Researcher: The target is the uncharacterized protein R02472 from Rhizobium meliloti: MRAAAPALSLLLCCTAPANAQQPEPDCRKAVSQMDLNICADQDYRAADAELNKTYRLVVAAMQATDKELGDIDAAYAGALEALKKAQRAWIGYRDGQCELAGFEARGGSMEPMLVSGCLAELTRKRTAELKELMESAEN

The starting binder is a nanobody, numbered sequentially along its chain: QLQLVESGGGLVQAGGSMRLSCAASGSISDYPMGWHRQAPGKQRELVAAIVGDVTDYDDSVKGRFTISRDNTKNTVYLQMNSLKVEDTAVYYCARLGVNDGARYYWGQGTQVTVSS

This is the structural model for those sequences.
């Protein structure tokens, strides 16, 4: 299982520690385009963290479903595989859709804000869908 | 679903003044609000933004435009003075995203045309 491994992107995360000398904006007061872009990215990162947390719980629920059904008949297992397939496809959809959302400001300084806002919105919607799936499996 | 409705646009001569209004169907008091514009053949850009008492303006309008809000009416205003032909654009009101998953909402836009 390798779908949740962002390991190769770790080559870029080594640049993050320099933040100690670069104050982040107070997003309750953000009004410049630069600050709005930063804050939209932070909002997406918060949504992404919540999705990842929820996804791990749903993985556990689907593993339990597969165990229960597989004990009846091995051919009935497959919930976890279906979940992973759906999540991979959803990532592709999210990324493409949100690239399109930026096109009203393509090439301008507002483009990143529109992309990040779309990413945050779709990510929260996906989290809600996964929570619904997990609640159904608990019955 | 939050709806934003702009009004107040139209035709004005250069040097003139115009006030745009943006009425929201729900609360905007905790959110950054922005006026944006899109001139023909150009990308949409932020013109002015406000959150609480904090404001910011694009350099091209600073000193001429004033953004303000009336939270009791859920309304945002853009006062535009000393208008120039290059201010001609469709102007959009937006509720901009903040933490807690607030989505961006855009108005339909109002045309401002400045004639020389």
């Amino acid at each position: 299982m390798r779908a949740a491994a962002p390991a190769l992107s770790l080559l870029l995360c080594c640049t993050a520690p320099a933040n100690a000398q670069q104050p982040e904006p107070d997003c309750r007061k953000a009004v410049s385009q630069m600050d709005l872009n930063i804050c939209a990215d932070q909002d997406y990162r918060a949504a992404d963290a919540e999705l990842n947390k929820t996804y791990r719980l749903v993985v556990a629920a689907m593993q339990a479903t597969d165990k229960e059904l597989g004990d009846i008949d091995a051919a009935y297992a497959g919930a976890l595989e279906a979940l992973k397939k759906a999540q991979r496809a959803w990532i592709g959809y999210r990324d493409g859709q949100c690239e399109l959302a930026g096109f009203e400001a393509r090439g301008g300084s507002m483009e990143p804000m529109l992309v990040s806002g779309c990413l945050a919105e779709l990510t929260r919607k996906r989290t809600a869908e996964l929570k619904e799936l997990m609640e159904s499996a608990e019955n | 679903q939050l709806q934003l409705v702009e009004s107040g646009g139209g035709l004005v001569q250069a040097g003139g003044s115009m006030r745009l209004s943006c009425a929201a169907s729900g609360s905007i008091s905790d959110y950054p609000m922005g006026w944006h514009r899109q001139a023909p053949g150009k990308q949409r850009e932020l013109v002015a933004a406000i959150v609480g008492d904090v404001t910011d303006y694009d350099d091209s309008v600073k000193g001429r435009f004033t953004i303000s809000r009336d939270n009791t009416k859920n309304t945002v205003y853009l006062q535009m003075n000393s208008l120039k032909v290059e201010d001609t654009a469709v102007y959009y009101c937006a509720r901009l995203g903040v933490n807690d998953g607030a989505r961006y909402y855009w108005g339909q836009g109002t045309q401002v045309t400045v004639s020389s």

Modeller: Every structure and outcome here comes from computation, not from a laboratory measurement.

Researcher: Would one expect the nanobody with Thr55Val and Asn99Arg to bind less well than the starting baseline?

Modeller: Yes, weaker binding is expected. In the baseline, Thr55 in CDR2 grazes target Val31, and Asn99 in CDR3 grazes target Asp43. The variant has no reliable docked position, and neither mutation can be blamed alone. Both are dropped.

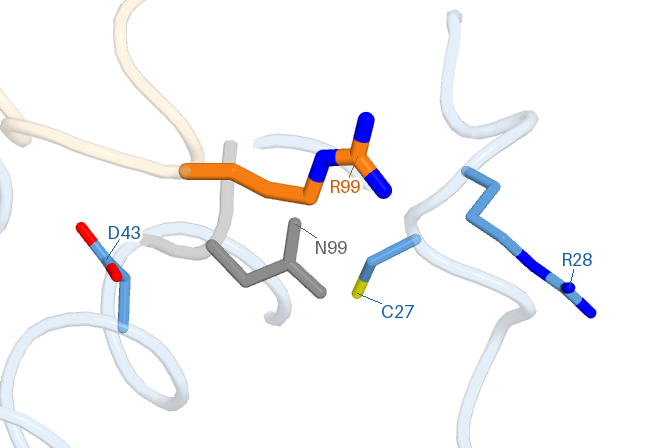
Asn99Arg, with the old side chain gray, the new one orange and target Cys27, Arg28 and Asp43 blue. Dashes in these pictures mark polar contacts in a single prediction; some don't hold up in repeat predictions, and the text doesn't count them.

Researcher: True or false: with Val54Arg, predicted binding falls below the baseline.

Modeller: False; it is about the same, so Val54 stays. This CDR2 position trades packing against target Val31 for a hydrogen bond to the backbone of target Lys29. Contacts elsewhere come and go, perhaps cancelling out.

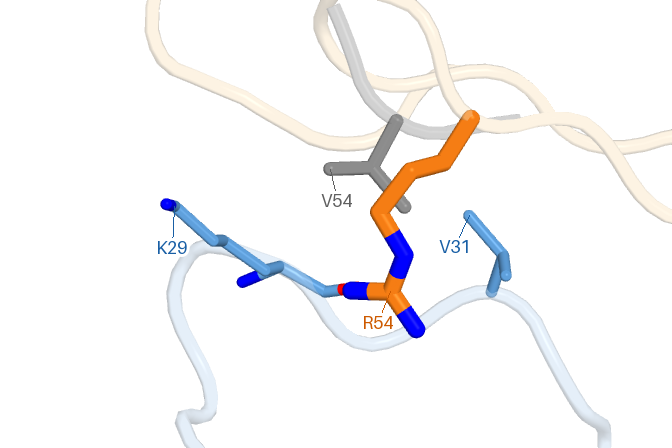
Val54Arg with target Lys29 and Val31.

Researcher: Is Asn99His a gain or a loss for binding, in your view?

Modeller: A predicted gain, and it becomes the baseline. Where asparagine only brushes target Asp43, histidine rests against target Arg28, plausibly because a flat ring suits arginine's flat guanidinium group. Binder Val98 also meets Asp43, although some packing is lost elsewhere.

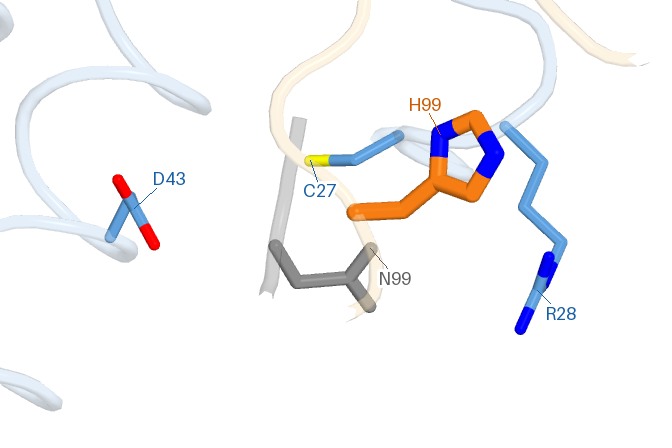
Asn99His with target Cys27, Arg28 and Asp43.

Researcher: Weaker or stronger: the binder with Pro32Met and Asp100Glu?

Modeller: Far weaker in the prediction, with no dependable placement, so neither is kept. Pro32 in CDR1 lightly touches target Cys27, Arg28 and Ala30, while Asp100 in CDR3 forms a salt bridge with Arg28. Glutamate's extra length might upset that bridge, but methionine could equally be responsible.

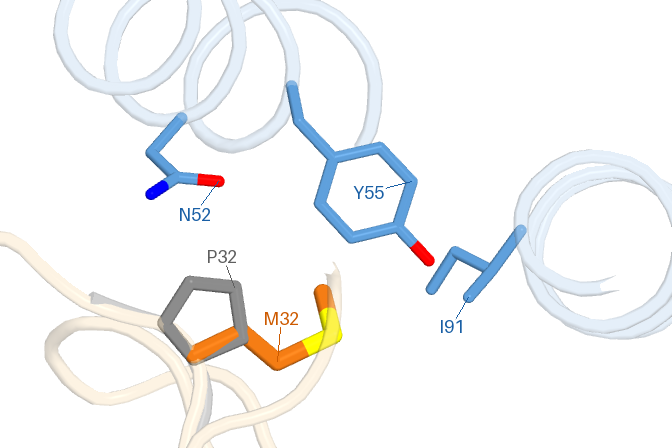
Pro32Met, with the old binder overlaid on the new pose, near target Asn52, Tyr55 and Ile91.

Researcher: Describe the change in predicted affinity from His99Asp.

Modeller: Predicted affinity falls, so His99 stays. Aspartate gives up the packing against target Arg28 and only skims it, along with target Asp43 and Arg124. New contacts, including a salt bridge from binder Asp100 to target Arg124, do not compensate. Packing seems more useful at 99 than a charge opposite to arginine's.

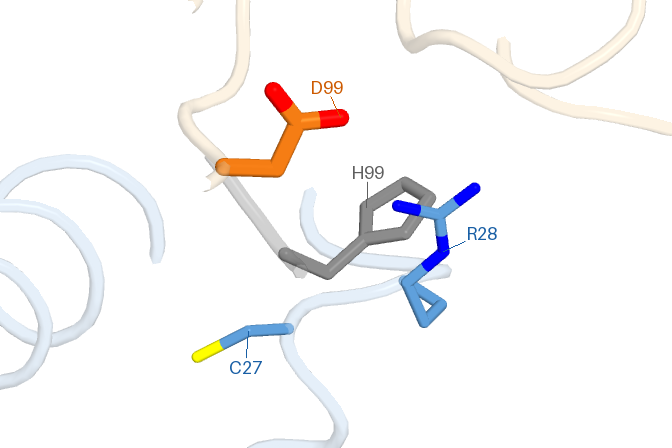
His99Asp with target Cys27 and Arg28.

Researcher: How does Pro32Lys together with His99Asp stack up against the baseline?

Modeller: Roughly level in predicted binding, and the baseline stands. Asp99 again makes only glancing contact, but Lys32 hydrogen-bonds to the backbone of target Cys27, Arg28 and Ala30 and lies against target Leu36. Since His99Asp alone is a setback, the lysine appears to offset it.

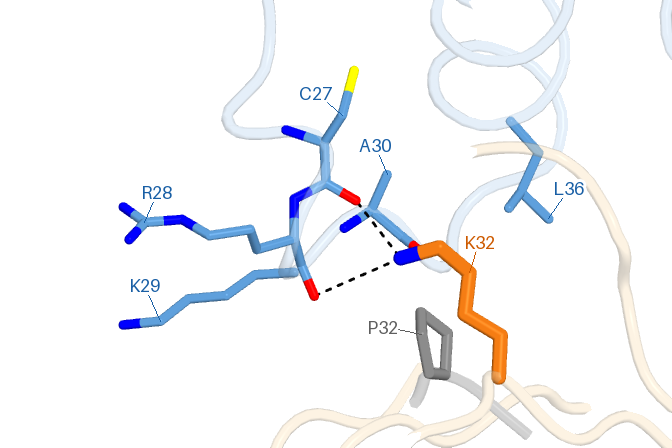
Pro32Lys with target Cys27, Arg28, Lys29, Ala30 and Leu36.

Researcher: Would one anticipate weaker binding with Ala49Asp and Val51Glu?

Modeller: Yes, much weaker binding is predicted, and both are dropped. In the baseline, both CDR2 residues sit against target Val31, and Val51 also meets target Lys29. No convincing complex forms with the acids, probably because burying charge against a nonpolar valine is costly, though their separate effects are unknown.

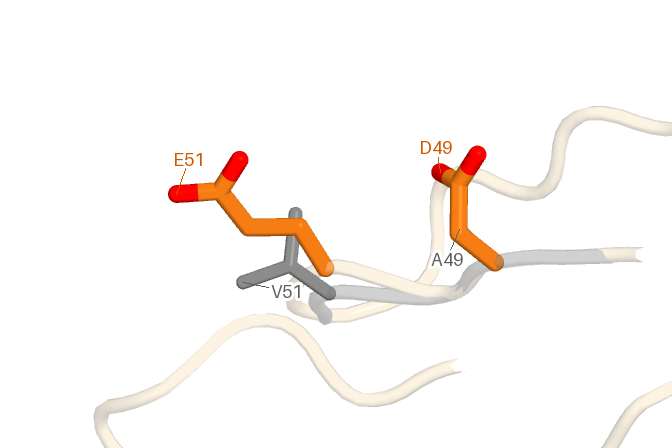
Val51Glu and Ala49Asp, with the old binder overlaid on the new pose.

Researcher: True or false: with Ile50Gln, the binder no longer matches the baseline.

Modeller: False; modelled binding is comparable, and Ile50 stays. Either side chain at this CDR2 position only grazes target Val31, which may explain the tolerance despite some shifted packing elsewhere.

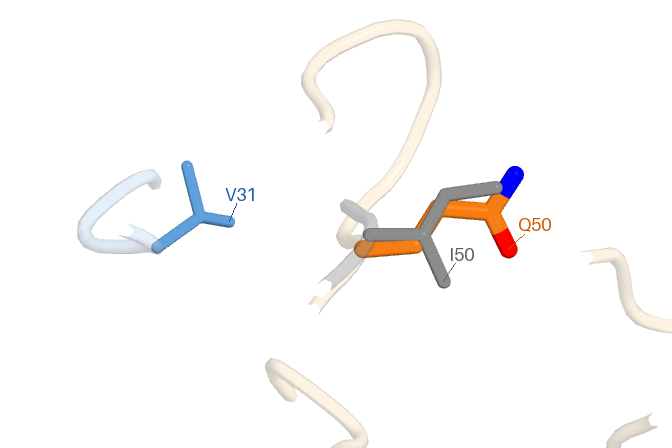
Ile50Gln with target Val31.

Researcher: Is Pro32Asp with Asp100Gln a gain or a loss?

Modeller: A large predicted loss, with no trustworthy pose, so neither carries forward. Neutral glutamine cannot keep Asp100's salt bridge to target Arg28, and aspartate at 32 may be repelled by the backbone carbonyls of that target loop. Either could contribute.

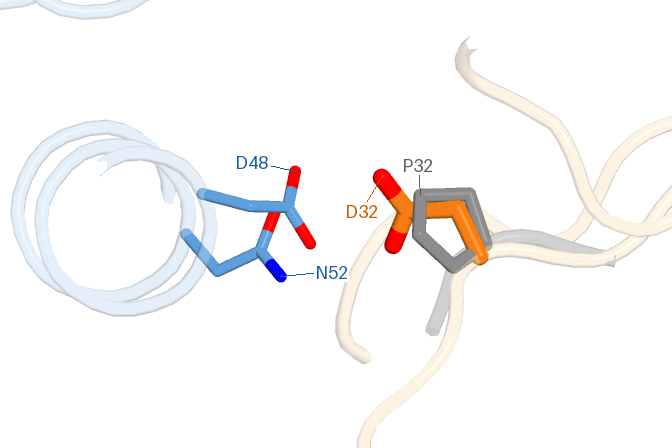
Pro32Asp, with the old binder overlaid on the new pose, near target Asp48 and Asn52.

Researcher: Weaker or stronger: the binder with Pro32Lys and Gly97Val?

Modeller: Stronger, as modelled, and both join His99 in the baseline. Lys32 again replaces proline's light touch with hydrogen bonds to the backbone of target Cys27, Arg28 and Ala30, plus packing against target Leu36. In CDR3, Gly97 has no steady contact, and valine just reaches target Met113. Binder Val98 shifts from target Asp43 to Leu36, and framework Gln43 gains a hydrogen bond to the backbone of target Arg106. This round alone cannot divide the credit.

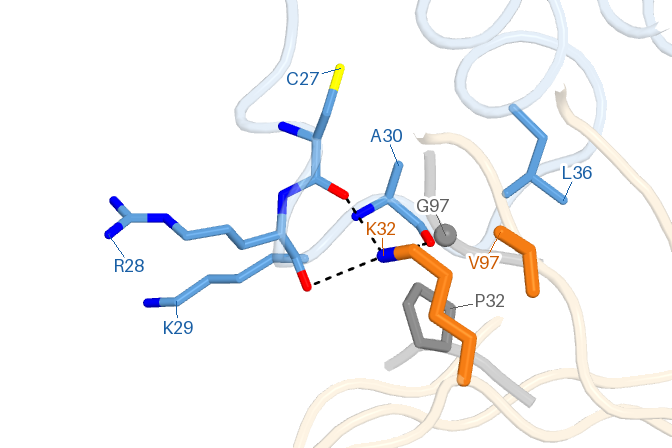
Pro32Lys and Gly97Val with target Cys27, Arg28, Lys29, Ala30 and Leu36.

Researcher: What happens to predicted affinity with Lys32Ala?

Modeller: Predicted affinity falls, so Lys32 stays. Alanine loses the hydrogen bonds and the contact with target Leu36, and merely brushes target Ala30. This isolates the lysine's contribution: its ammonium tip likely suits the loop's carbonyl oxygens, while its hydrocarbon stem suits the leucine.

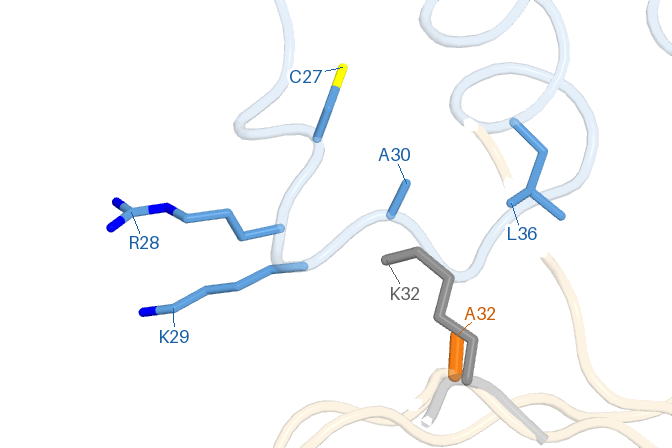
Lys32Ala with target Cys27, Arg28, Lys29, Ala30 and Leu36.

Researcher: How does Lys32Val with Asp56Phe compare with the baseline?

Modeller: Far behind it in predicted binding, and both are discarded. Valine's side chain cannot make lysine's hydrogen bonds, and phenylalanine may crowd the spot where Asp56, in CDR2, meets target Val31 and Ser32. The variant cannot be placed with confidence, and the effects are not separable.

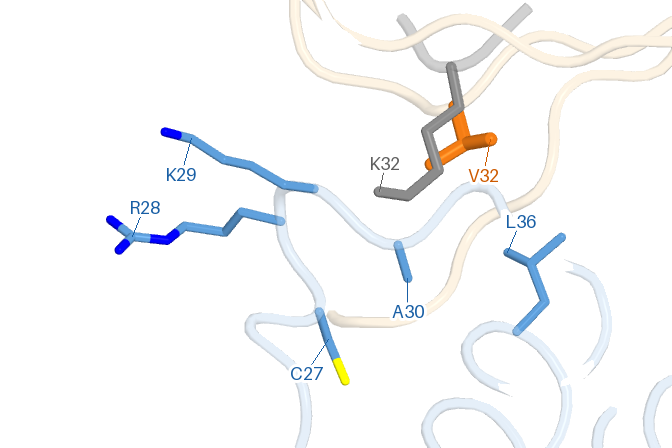
Lys32Val with target Cys27, Arg28, Lys29, Ala30 and Leu36.

Researcher: Would one expect Leu96Phe to bind less well than the baseline?

Modeller: Yes, weaker binding is expected, so Leu96 stays. Both side chains at this CDR3 position press against Leu36 on a target helix, so the contacts do not explain the drop. A rigid ring may fit less comfortably.

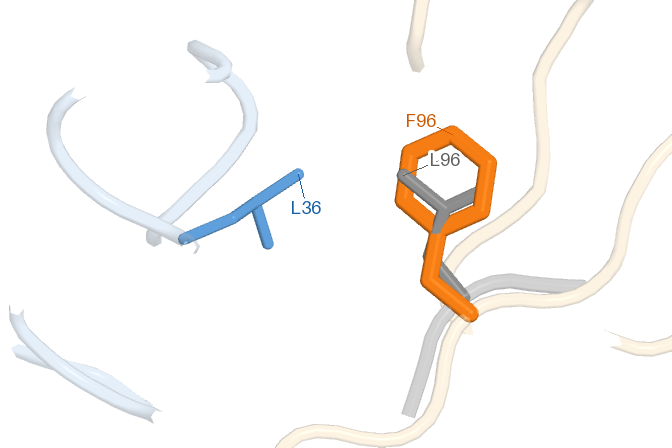
Leu96Phe with target Leu36.

Researcher: True or false: Ala102Gly weakens predicted binding.

Modeller: True, the predicted loss is large, and Ala102 stays. This CDR3 alanine nestles against target Ala40 and Met113, both in helices. With glycine, the binder's placement becomes uncertain. Removing the methyl group may both leave a gap and loosen the loop.

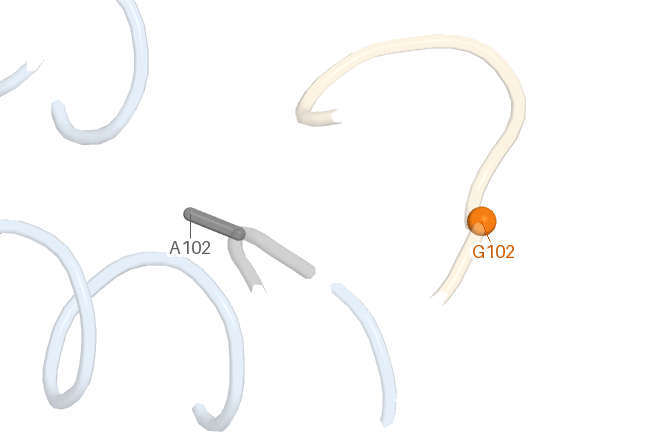
Ala102Gly, with the old binder overlaid on the new pose.

Researcher: Do you see Leu96Tyr as a gain or a loss?

Modeller: A large loss in computed binding, so it is dropped. Leucine's packing against target Leu36 gives way to no reliable complex. Taken with phenylalanine, this suggests that aromatic bulk fits poorly here, and that a polar hydroxyl adds to the cost.

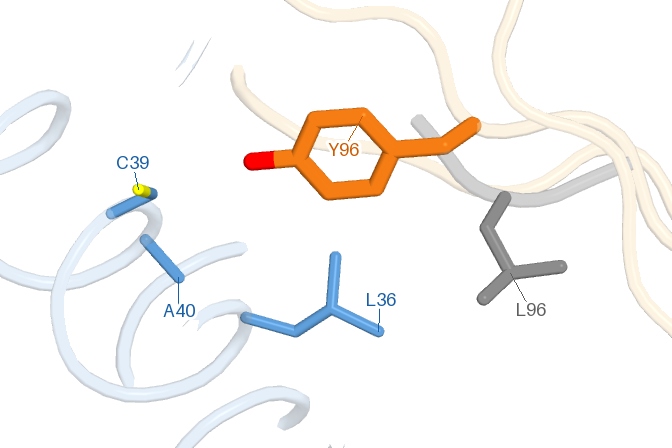
Leu96Tyr with target Leu36, Cys39 and Ala40.

Researcher: Weaker or stronger: the binder with Val54Phe?

Modeller: Neither, by prediction, so Val54 remains. Valine touches target Lys29 in this baseline, and phenylalanine reaches target Val31 as well. Framework His36 also meets target Met110. The added contacts bring no clear benefit, suggesting a permissive position.

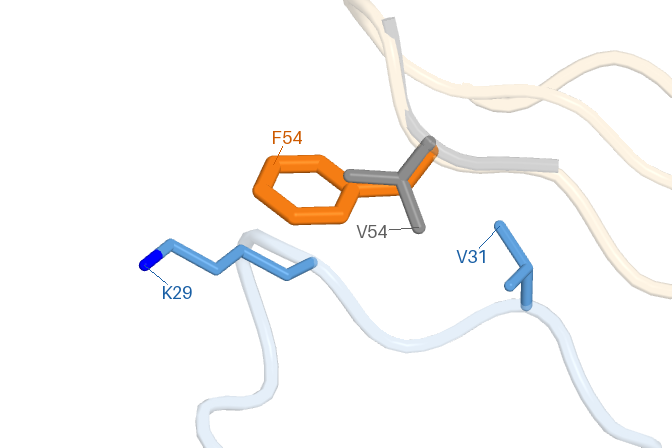
Val54Phe with target Lys29 and Val31.

Researcher: Describe the change in predicted affinity from Asp56Lys.

Modeller: Predicted affinity falls sharply, and Asp56 stays. Aspartate fits against target Val31 and Ser32, whereas the lysine variant has no credible docking. No salt bridge is lost at this position, so the cause is unclear; the greater length or the reversed charge could be responsible.

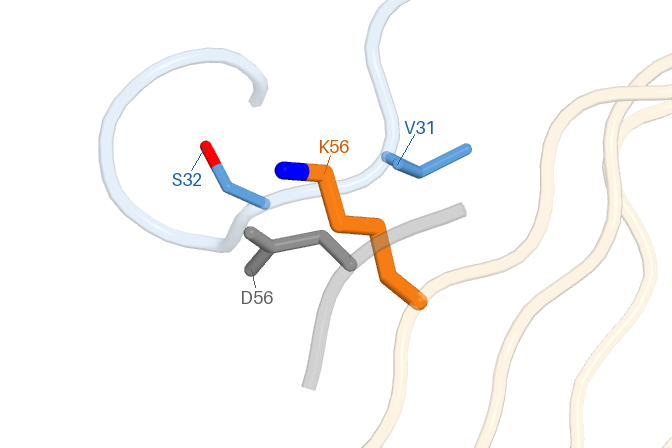
Asp56Lys with target Val31 and Ser32.

Researcher: How does Leu96Ile stack up against the baseline?

Modeller: Ahead of it in predicted binding, and it becomes the baseline. Isoleucine lies against target Leu36 just as leucine does, so the contacts alone do not explain the gain. It has the same size but branches nearer the backbone, which may improve the fit or steady CDR3.

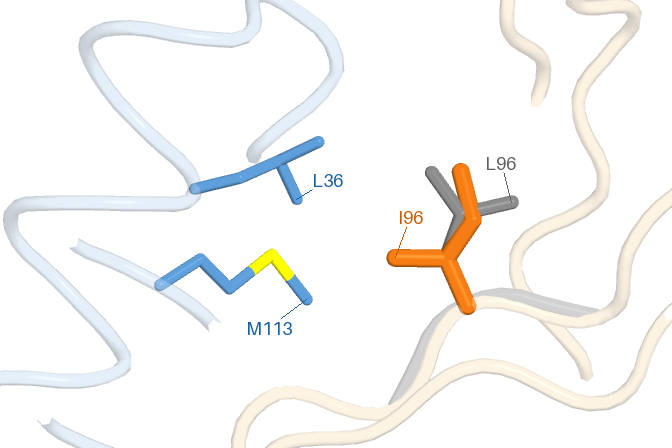
Leu96Ile with target Leu36 and Met113.

Researcher: Which design comes out best overall?

Modeller: The one carrying Pro32Lys, Leu96Ile, Gly97Val and Asn99His. It is predicted to bind far better than the start, with a confidently modelled interface: QLQLVESGGGLVQAGGSMRLSCAASGSISDYKMGWHRQAPGKQRELVAAIVGDVTDYDDSVKGRFTISRDNTKNTVYLQMNSLKVEDTAVYYCARIVVHDGARYYWGQGTQVTVSS

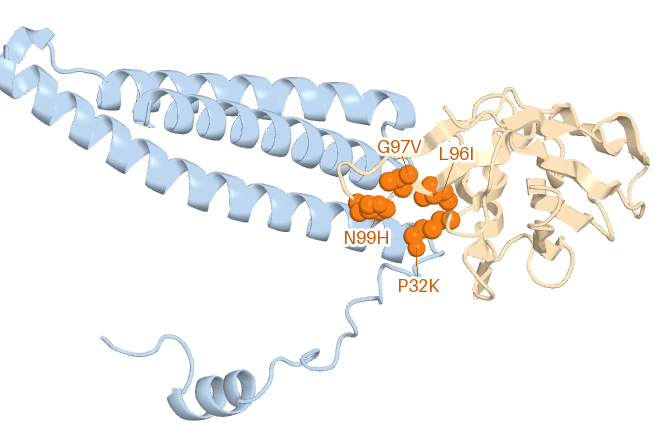
The whole final complex, with the target pale blue, the binder pale orange and side chains that differ from the start as orange spheres.

Researcher: What does this target want from a binder?

Modeller: Along the target loop from Cys27 to Ser32, the predictions favor lysine at binder position 32 to hydrogen-bond with the backbone. They also favor keeping the small, nonpolar Ala49 and Val51, together with Asp56, around target Val31. Histidine is the preferred residue among those tried at 99, although its packing against target Arg28 is not among the final design's main contacts.

Along the target helices, they favor compact aliphatic side chains: isoleucine at 96 against Leu36, and alanine at 102 against Ala40 and Met113. Other positions contribute to the final interface without being varied alone. Binder Val98 meets target Leu36 and Cys39, the backbones of binder Asp100 and Gly101 hydrogen-bond to target Asp43, and binder Tyr104 and Trp106 cover the nonpolar patch around target Met110.

Binder positions 50 and 54 tolerate the mutations tried. The predictions disfavor aromatic rings at 96, glycine at 102, lysine at 56, alanine at 32, aspartate at 99 and paired acids at 49 and 51. Replacing Asp100 also calls for caution, though that evidence comes only from rounds that change position 32 as well.